An arginine on a helix of the target, a peptidoglycan binding-like domain-containing protein from Streptomyces, sat at the centre of this site, where three acidic side chains of an antibody Fv met it. All structures and binding outcomes described here were predicted by computation, not measured.

Target sequence: MDRLPSHEPPPSPTPILRFGDSGPEVESLQRLLVRKGLYKGKIHGRFDRGVRQALSKFQLALRIENDEWGTYGPATRRALEE

Starting Fv: VH: QVQLQESGPGLVKPSETLSLTCTVSGFSVSTNSLDWVRQAPGKGLEWLGVIYNNEFPNYNTPFTSRLTISVDTSKNQFSLKLSSVTAADTAVYYCAREDEDAFDHWGQGTLVTVSS VL: EIVLTQSPDFQSVTPKEKVTITCRASQSVRGLLHWYQQKPDQSPKLLIKHASTLASGIPSRFSGSGSGTDFTLTINSLEAEDAATYYCQQTQVELQTFGQGTKLEIK

Predicted starting complex, target first:
Amino acid sequence: MDRLPSHEPPPSPTPILRFGDSGPEVESLQRLLVRKGLYKGKIHGRFDRGVRQALSKFQLALRIENDEWGTYGPATRRALEE
Amino acid sequence: QVQLQESGPGLVKPSETLSLTCTVSGFSVSTNSLDWVRQAPGKGLEWLGVIYNNEFPNYNTPFTSRLTISVDTSKNQFSLKLSSVTAADTAVYYCAREDEDAFDHWGQGTLVTVSS
Amino acid sequence: EIVLTQSPDFQSVTPKEKVTITCRASQSVRGLLHWYQQKPDQSPKLLIKHASTLASGIPSRFSGSGSGTDFTLTINSLEAEDAATYYCQQTQVELQTFGQGTKLEIK
């Protein structure tokens, strides 16, 4: 099945997920964190204190210094998703 | 059904260690965050600390040198130890389950009196 | 430290009337503000989470609003059973805090 023709938009910054965010992207992050053994909480789609703490611990262990601590920025995303 | 129940000695001598256990049912301590909160008689609520669902604790600033929060997964329990107590530590102590940052279930509380 | 200041400290109210309790934060907590009810000799009970979401089993006469620094708990038609102390709580930062409480008494 062919895709509809479209203008590919210019590259945009990868969205940063942070404490207090909610939605499907946070659910995906929570599932990934559970799969990696970094988070044992519920997959409720809210970036709560448990998610923030899990990301901070991950960033510390891998010495990720280019993202804000406790946020799901580009460097953290590359490290967790790869 | 989700339940939390605090237990421990109701009377503690000054300078000794206050030790409490929260026994839970209807959920696992290994996959949930649990908080301790206290309330001095006639006063408001004071957050003491949390143990996150990955067993990492974090404590309210005035308590960092005296407070230990730990989990025992085999008994489905959380514990609080507060060392070097004074009369100022007399309070009702609550354990609570944290869900999406809110404390959605609380124990009934246990009064601990610090007195010689 | 984020200080939460509730108003009023105490209010005597008539049943069936609308009651408004406010909570003001010393800095923004965005929407990470929760409300609890504590009846005499009981443990706190969650009423509202995330500023405006009713907790399970809470009557619809309770509602919450606000964002940033200014938050409101509203009881739309007060019942005698609503006599209690009400607390707000912020979880925006690791050092979470509670307001000083608002005591409601029913005439």

That arginine, Arg49, formed salt bridges with heavy Asp35, heavy Glu98 and light Glu94. Antibody residues are marked heavy or light and numbered sequentially along each chain; unmarked residues belong to the target. Each mutant was compared with the parent, the best design up to that point.

The first mutant combined heavy p.Tyr52Phe and heavy p.Glu100Asp, and computed binding went up. In CDR-H2, phenylalanine gave up a hydrogen bond to Arg49 but still lay against Arg49, Gly50 and Gln53. In CDR-H3, the shorter acid kept the salt bridge to Arg46 and lost contact with His44. Neither mutation could be credited alone, and both were carried forward.

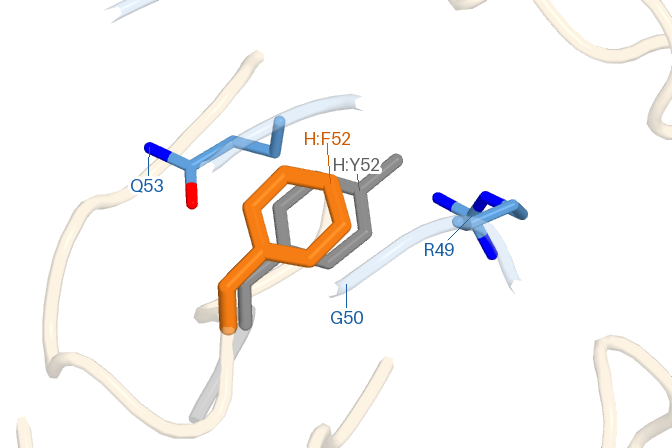
Heavy p.Tyr52Phe, with the old side chain gray, the new one orange, and target Arg49, Gly50 and Gln53 blue. Each close-up shows one of several predicted models, with close polar atoms joined by dashes; a bond that most other predictions lack is treated as absent in the text.

With light p.Leu32Phe, in CDR-L1, computed binding rose. Leucine had touched only Phe19, whereas the ring reached Gly20 as well, probably covering this target loop more fully. This mutant became the parent.

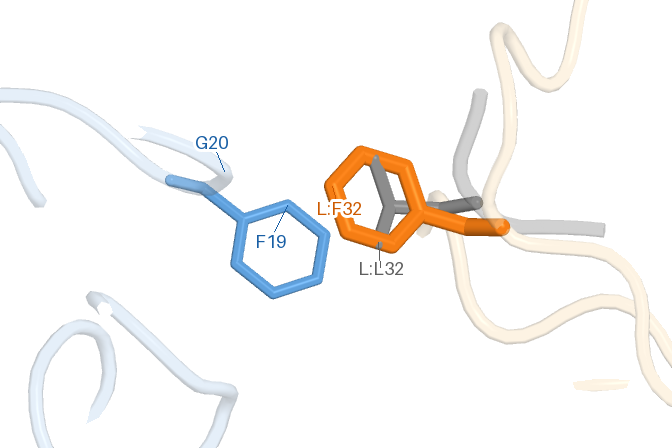
Light p.Leu32Phe beside target Phe19 and Gly20.

Heavy p.Asp101Asn, in CDR-H3, sent computed binding far down. The aspartate had rested against Phe19, Asp48 and Arg49 and hydrogen-bonded to the Arg49 backbone. The mutant could not be placed reliably on the target, so its contacts were unknown. A charged carboxylate may have held that backbone better than a neutral amide could.

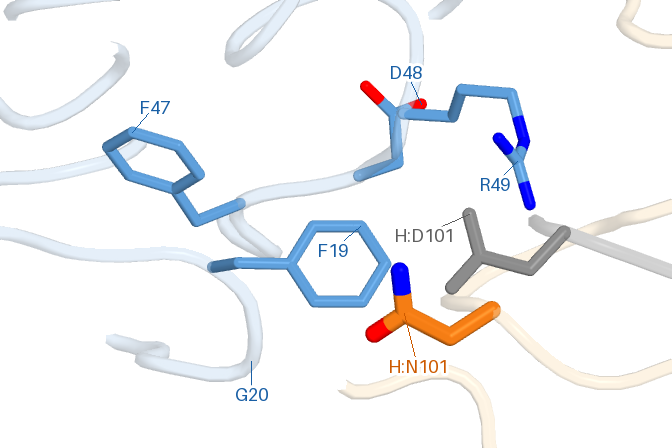
Heavy p.Asp101Asn among target Phe19, Asp48 and Arg49.

After heavy p.Asp100Ile, computed binding fell steeply. Isoleucine traded the Arg46 salt bridge for packing against Arg46 and Asp48, and its backbone bonded to that of Arg49, while heavy Asp101 lost its own bond there. A bulky hydrophobic residue in this polar spot seemed to have shifted the loop at its neighbour's expense.

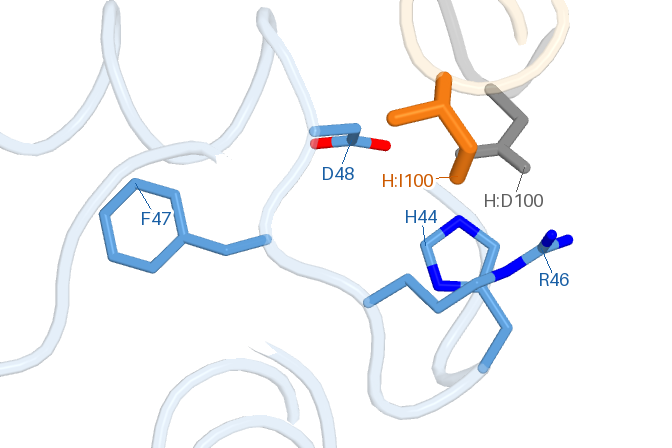
Heavy p.Asp100Ile near target His44, Arg46 and Asp48.

Light p.Gln96Leu, in CDR-L3, drove computed binding far up. Glutamine had only grazed Arg49; leucine settled against it, plausibly because a nonpolar side chain suits the hydrocarbon stem of arginine. Light Glu94 also regained a salt bridge to Arg49, and heavy Asn53 added a hydrogen bond to the Gly41 backbone. The mutation joined the parent.

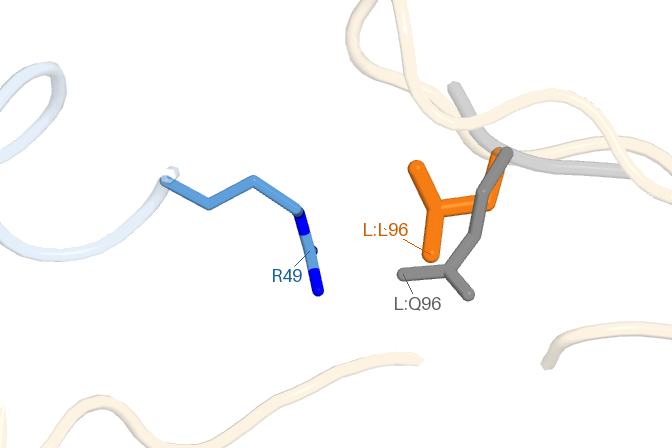
Light p.Gln96Leu next to target Arg49.

Pairing heavy p.Asn53Gly with heavy p.Glu98Asp brought computed binding down. The CDR-H2 asparagine had lain along Tyr39, Lys40 and Gly41, bonding to the backbone of the latter two, whereas glycine hardly reached Lys40. The shortened CDR-H3 acid still paired with Arg49. Losing the asparagine looked the likelier cause, though the mutations were not separated.

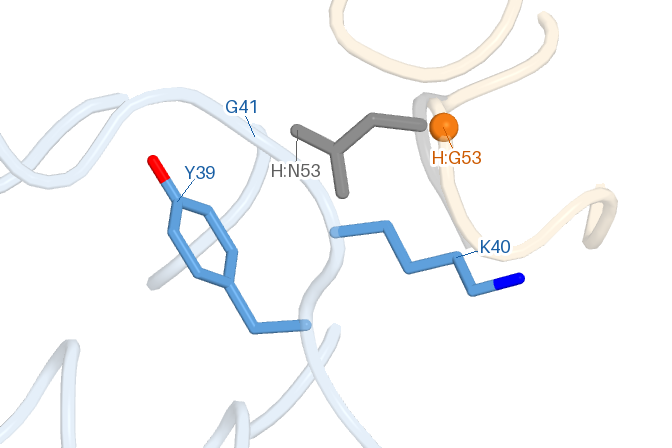
Heavy p.Asn53Gly alongside target Tyr39, Lys40 and Gly41.

A mutant carrying heavy p.Asn54Phe and light p.Glu94Asp showed a large drop in computed binding. Phenylalanine replaced hydrogen bonds to Gln53 and the Leu38 backbone with packing on the helix at Gln53, Ala54 and Lys57, and neighbouring heavy Asn53 lost both its backbone bonds. Light Asp94 reached Arg52 but no longer Arg49. From this pair alone, either mutation could have been responsible.

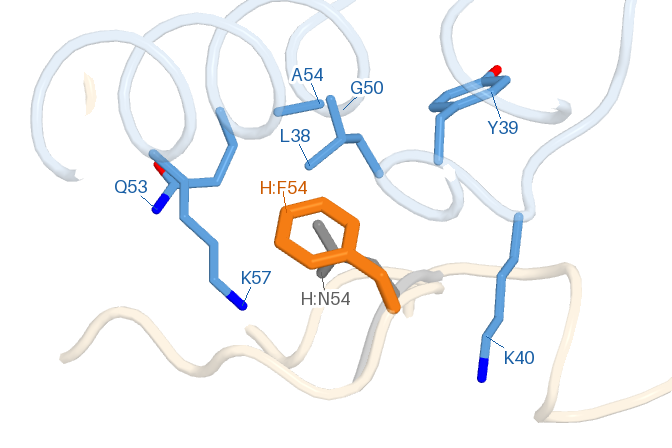
Heavy p.Asn54Phe with target Leu38, Gln53, Ala54 and Lys57.

On its own, heavy p.Asn53Trp lowered computed binding sharply. Tryptophan spread from Leu38 through Gly41 and onto Gly50 and Ala54, but made neither of the asparagine's hydrogen bonds, and heavy Asn54 lost its bond to Leu38. Broader contact apparently could not compensate for leaving the target loop's backbone without polar partners.

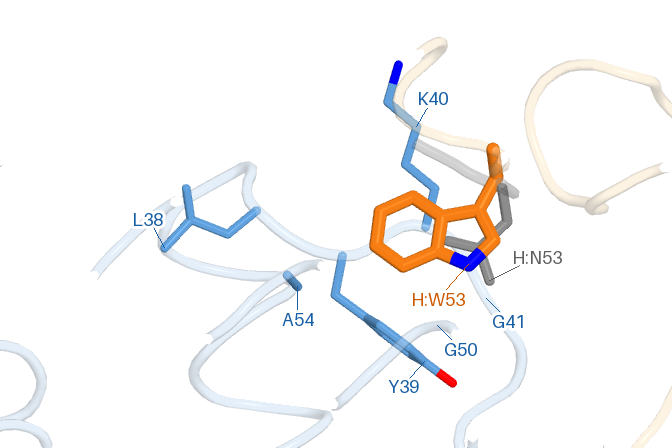
Heavy p.Asn53Trp amid target Leu38 to Gly41, Gly50 and Ala54.

Computed binding for heavy p.Phe52Trp went down. The larger ring touched the same Arg49, Gly50 and Gln53, while heavy Asn53 lost its contact with Tyr39 and its bond to Gly41. The extra bulk may have nudged CDR-H2 aside, and a salt bridge gained between heavy Asp99 and Lys42 did not make up the difference.

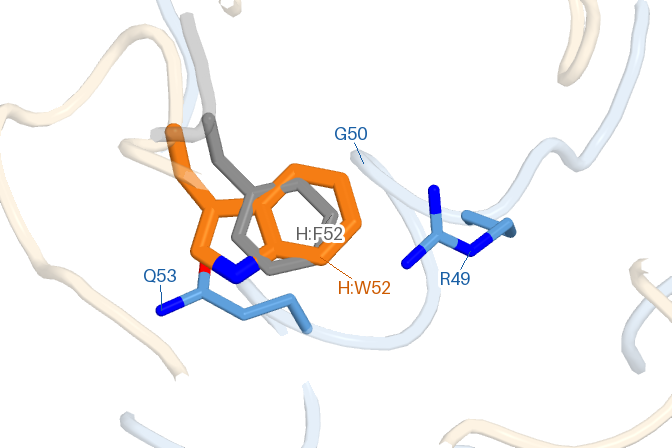
Heavy p.Phe52Trp against target Arg49, Gly50 and Gln53.

Tested alone, light p.Glu94Asp left computed binding about level. The shorter acid kept Arg52 and let go of Arg49, as did heavy Asp35, so Arg49 apparently did not need every acidic partner. This pointed to heavy p.Asn54Phe as the main liability in the earlier pair. The parent kept its glutamate.

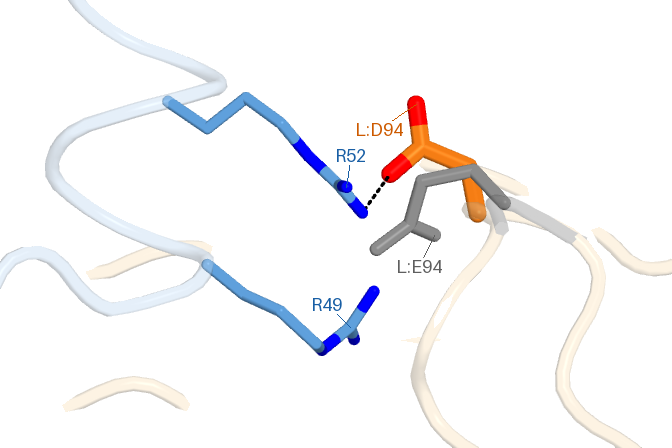
Light p.Glu94Asp with target Arg49 and Arg52.

In CDR-H1, heavy p.Thr31Val took computed binding down. Threonine had only brushed Lys40, Gly41 and Lys42. Valine pressed against Lys42, but heavy Asn53 came away from Tyr39 and Gly41. Exchanging a hydroxyl for a methyl may have disturbed how that target loop was seated.

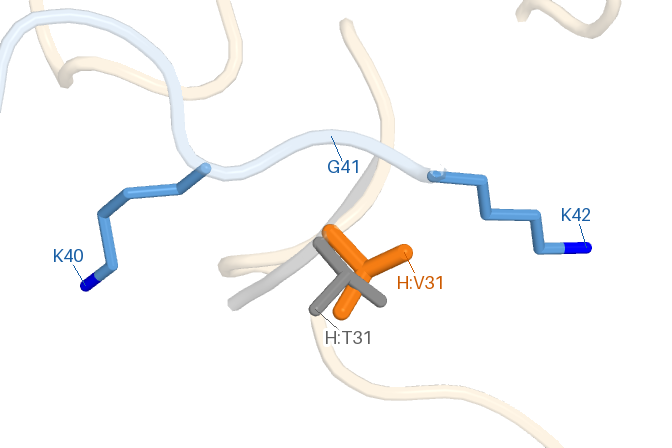
Heavy p.Thr31Val near target Lys40, Gly41 and Lys42.

When heavy p.Phe52Tyr was combined with light p.Leu95Asp, computed binding declined. Tyrosine restored the hydrogen bond to Arg49, and light residue 95 had no lasting target contact in either form. Elsewhere, heavy Asn53 lost its Gly41 bond and light Glu94 its Arg52 salt bridge. These indirect losses may have mattered, but could not be assigned to one mutation.

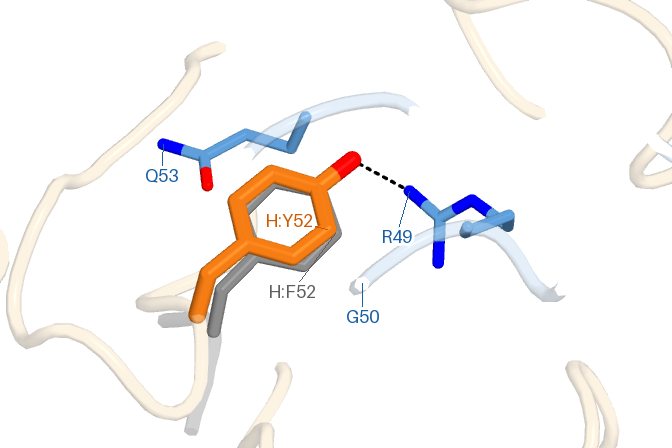
Heavy p.Phe52Tyr beside target Arg49, Gly50 and Gln53.

Heavy p.Asp100Ser made little difference to computed binding. Serine touched Arg46 and hydrogen-bonded to it in place of the salt bridge. The charge therefore seemed dispensable, suggesting that isoleucine had suffered from its bulk or hydrophobicity. The parent was unchanged.

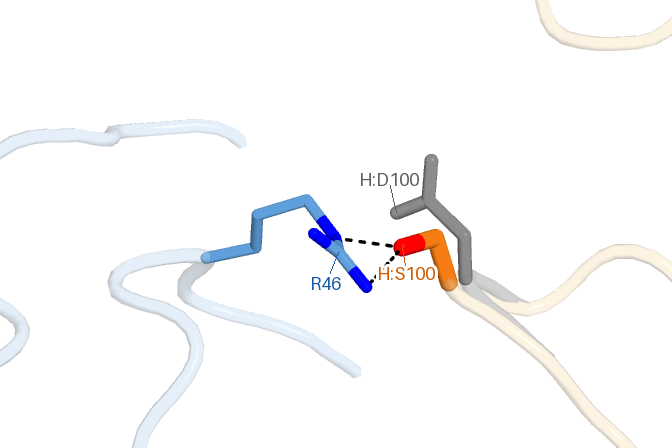
Heavy p.Asp100Ser next to target Arg46.

With heavy p.Asp100Thr and light p.Phe32Val together, computed binding held steady. Threonine lay against His44 and Arg46 without a salt bridge, and valine kept Phe19 but lost Gly20. New contacts from light His50 to Arg46 and light Gln92 to Phe19 may have compensated. Neither mutation was retained.

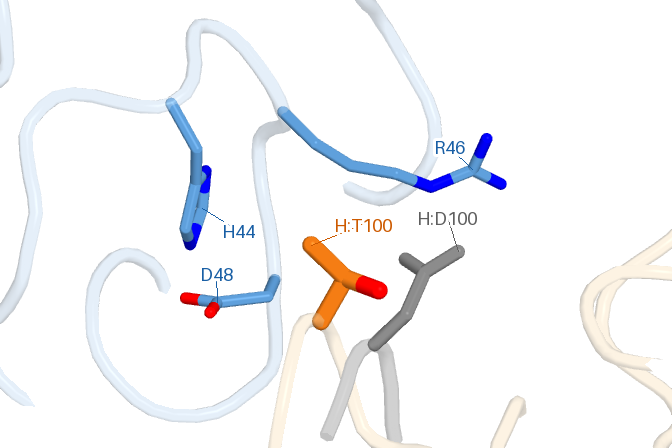
Heavy p.Asp100Thr among target His44, Arg46 and Asp48.

For heavy p.Phe52Leu plus light p.Thr91Arg, computed binding went far down. No dependable pose emerged, so contacts could not explain the result. The parent's ring had covered the target helix, and light Thr91 had sat at the edge of Phe19, Arg49 and Arg52. Removing the ring or putting a positive charge near two arginines could each have hurt.

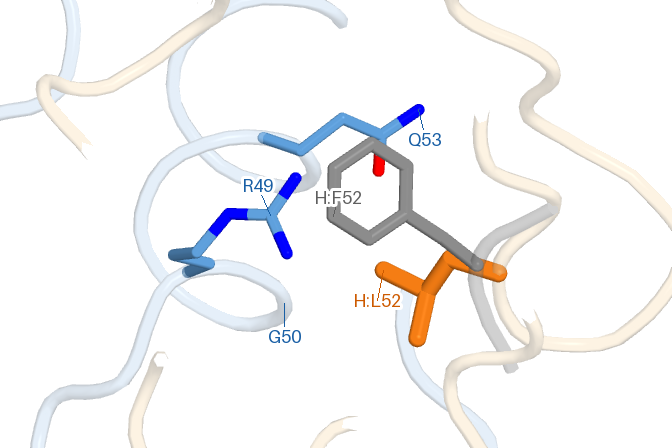
Heavy p.Phe52Leu laid onto the parent's pose, with target Arg49, Gly50 and Gln53.

Heavy p.Thr31Ser with heavy p.Asp99Lys cut computed binding severely. Both original residues had made only marginal contacts, the CDR-H3 aspartate with Arg46, and neither replacement touched the target consistently. Heavy Asn53 lost its bonds to Lys40 and Gly41. That loss, or repulsion between the new lysine and this basic surface, may have contributed, but neither mutation was tested alone.

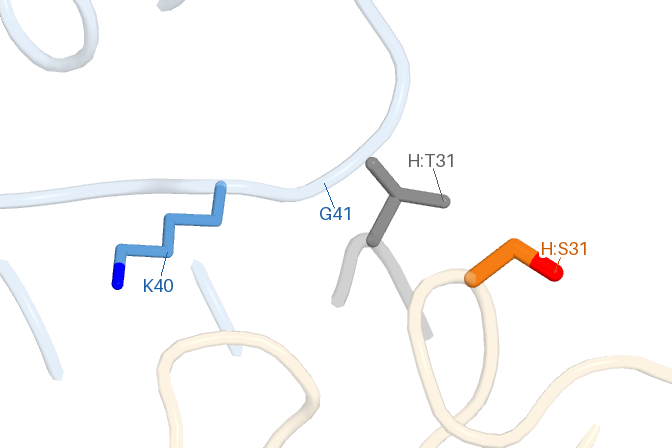
Heavy p.Thr31Ser near target Lys40 and Gly41.

The best design overall carried heavy p.Tyr52Phe, heavy p.Glu100Asp, light p.Leu32Phe and light p.Gln96Leu. Its computed binding was far above that of the starting Fv, and its interface was predicted with confidence.

Final Fv: VH: QVQLQESGPGLVKPSETLSLTCTVSGFSVSTNSLDWVRQAPGKGLEWLGVIFNNEFPNYNTPFTSRLTISVDTSKNQFSLKLSSVTAADTAVYYCAREDDDAFDHWGQGTLVTVSS VL: EIVLTQSPDFQSVTPKEKVTITCRASQSVRGFLHWYQQKPDQSPKLLIKHASTLASGIPSRFSGSGSGTDFTLTINSLEAEDAATYYCQQTQVELLTFGQGTKLEIK

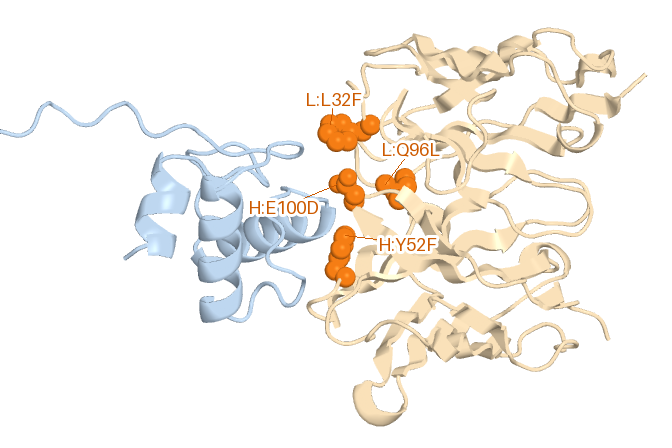
The whole final complex, with the target pale blue, the antibody pale orange, and side chains that differ from the start as orange spheres.

Taken together, the predictions favored surrounding Arg49 with both charge and nonpolar surface: acids at heavy 35, heavy 98 and light 94, phenylalanine at heavy 52, leucine at light 96, and aspartate at heavy 101 to hold its backbone. They favored asparagines at heavy 53 and 54, hydrogen-bonded to the target backbone between Leu38 and Gly41, with threonine nearby at heavy 31. Over Phe19 and Gly20, phenylalanine at light 32 did better than leucine, although valine was tolerated in one pair. Heavy 100 accepted aspartate, serine or, in that same pair, threonine beside Arg46, and light 94 accepted either acid beside Arg52.

The predictions disfavored tryptophan at heavy 52 or 53, isoleucine at heavy 100, asparagine at heavy 101, valine at heavy 31 and probably phenylalanine at heavy 54. Added positive charge facing this basic site also looked unfavorable, though that evidence came only from paired mutations.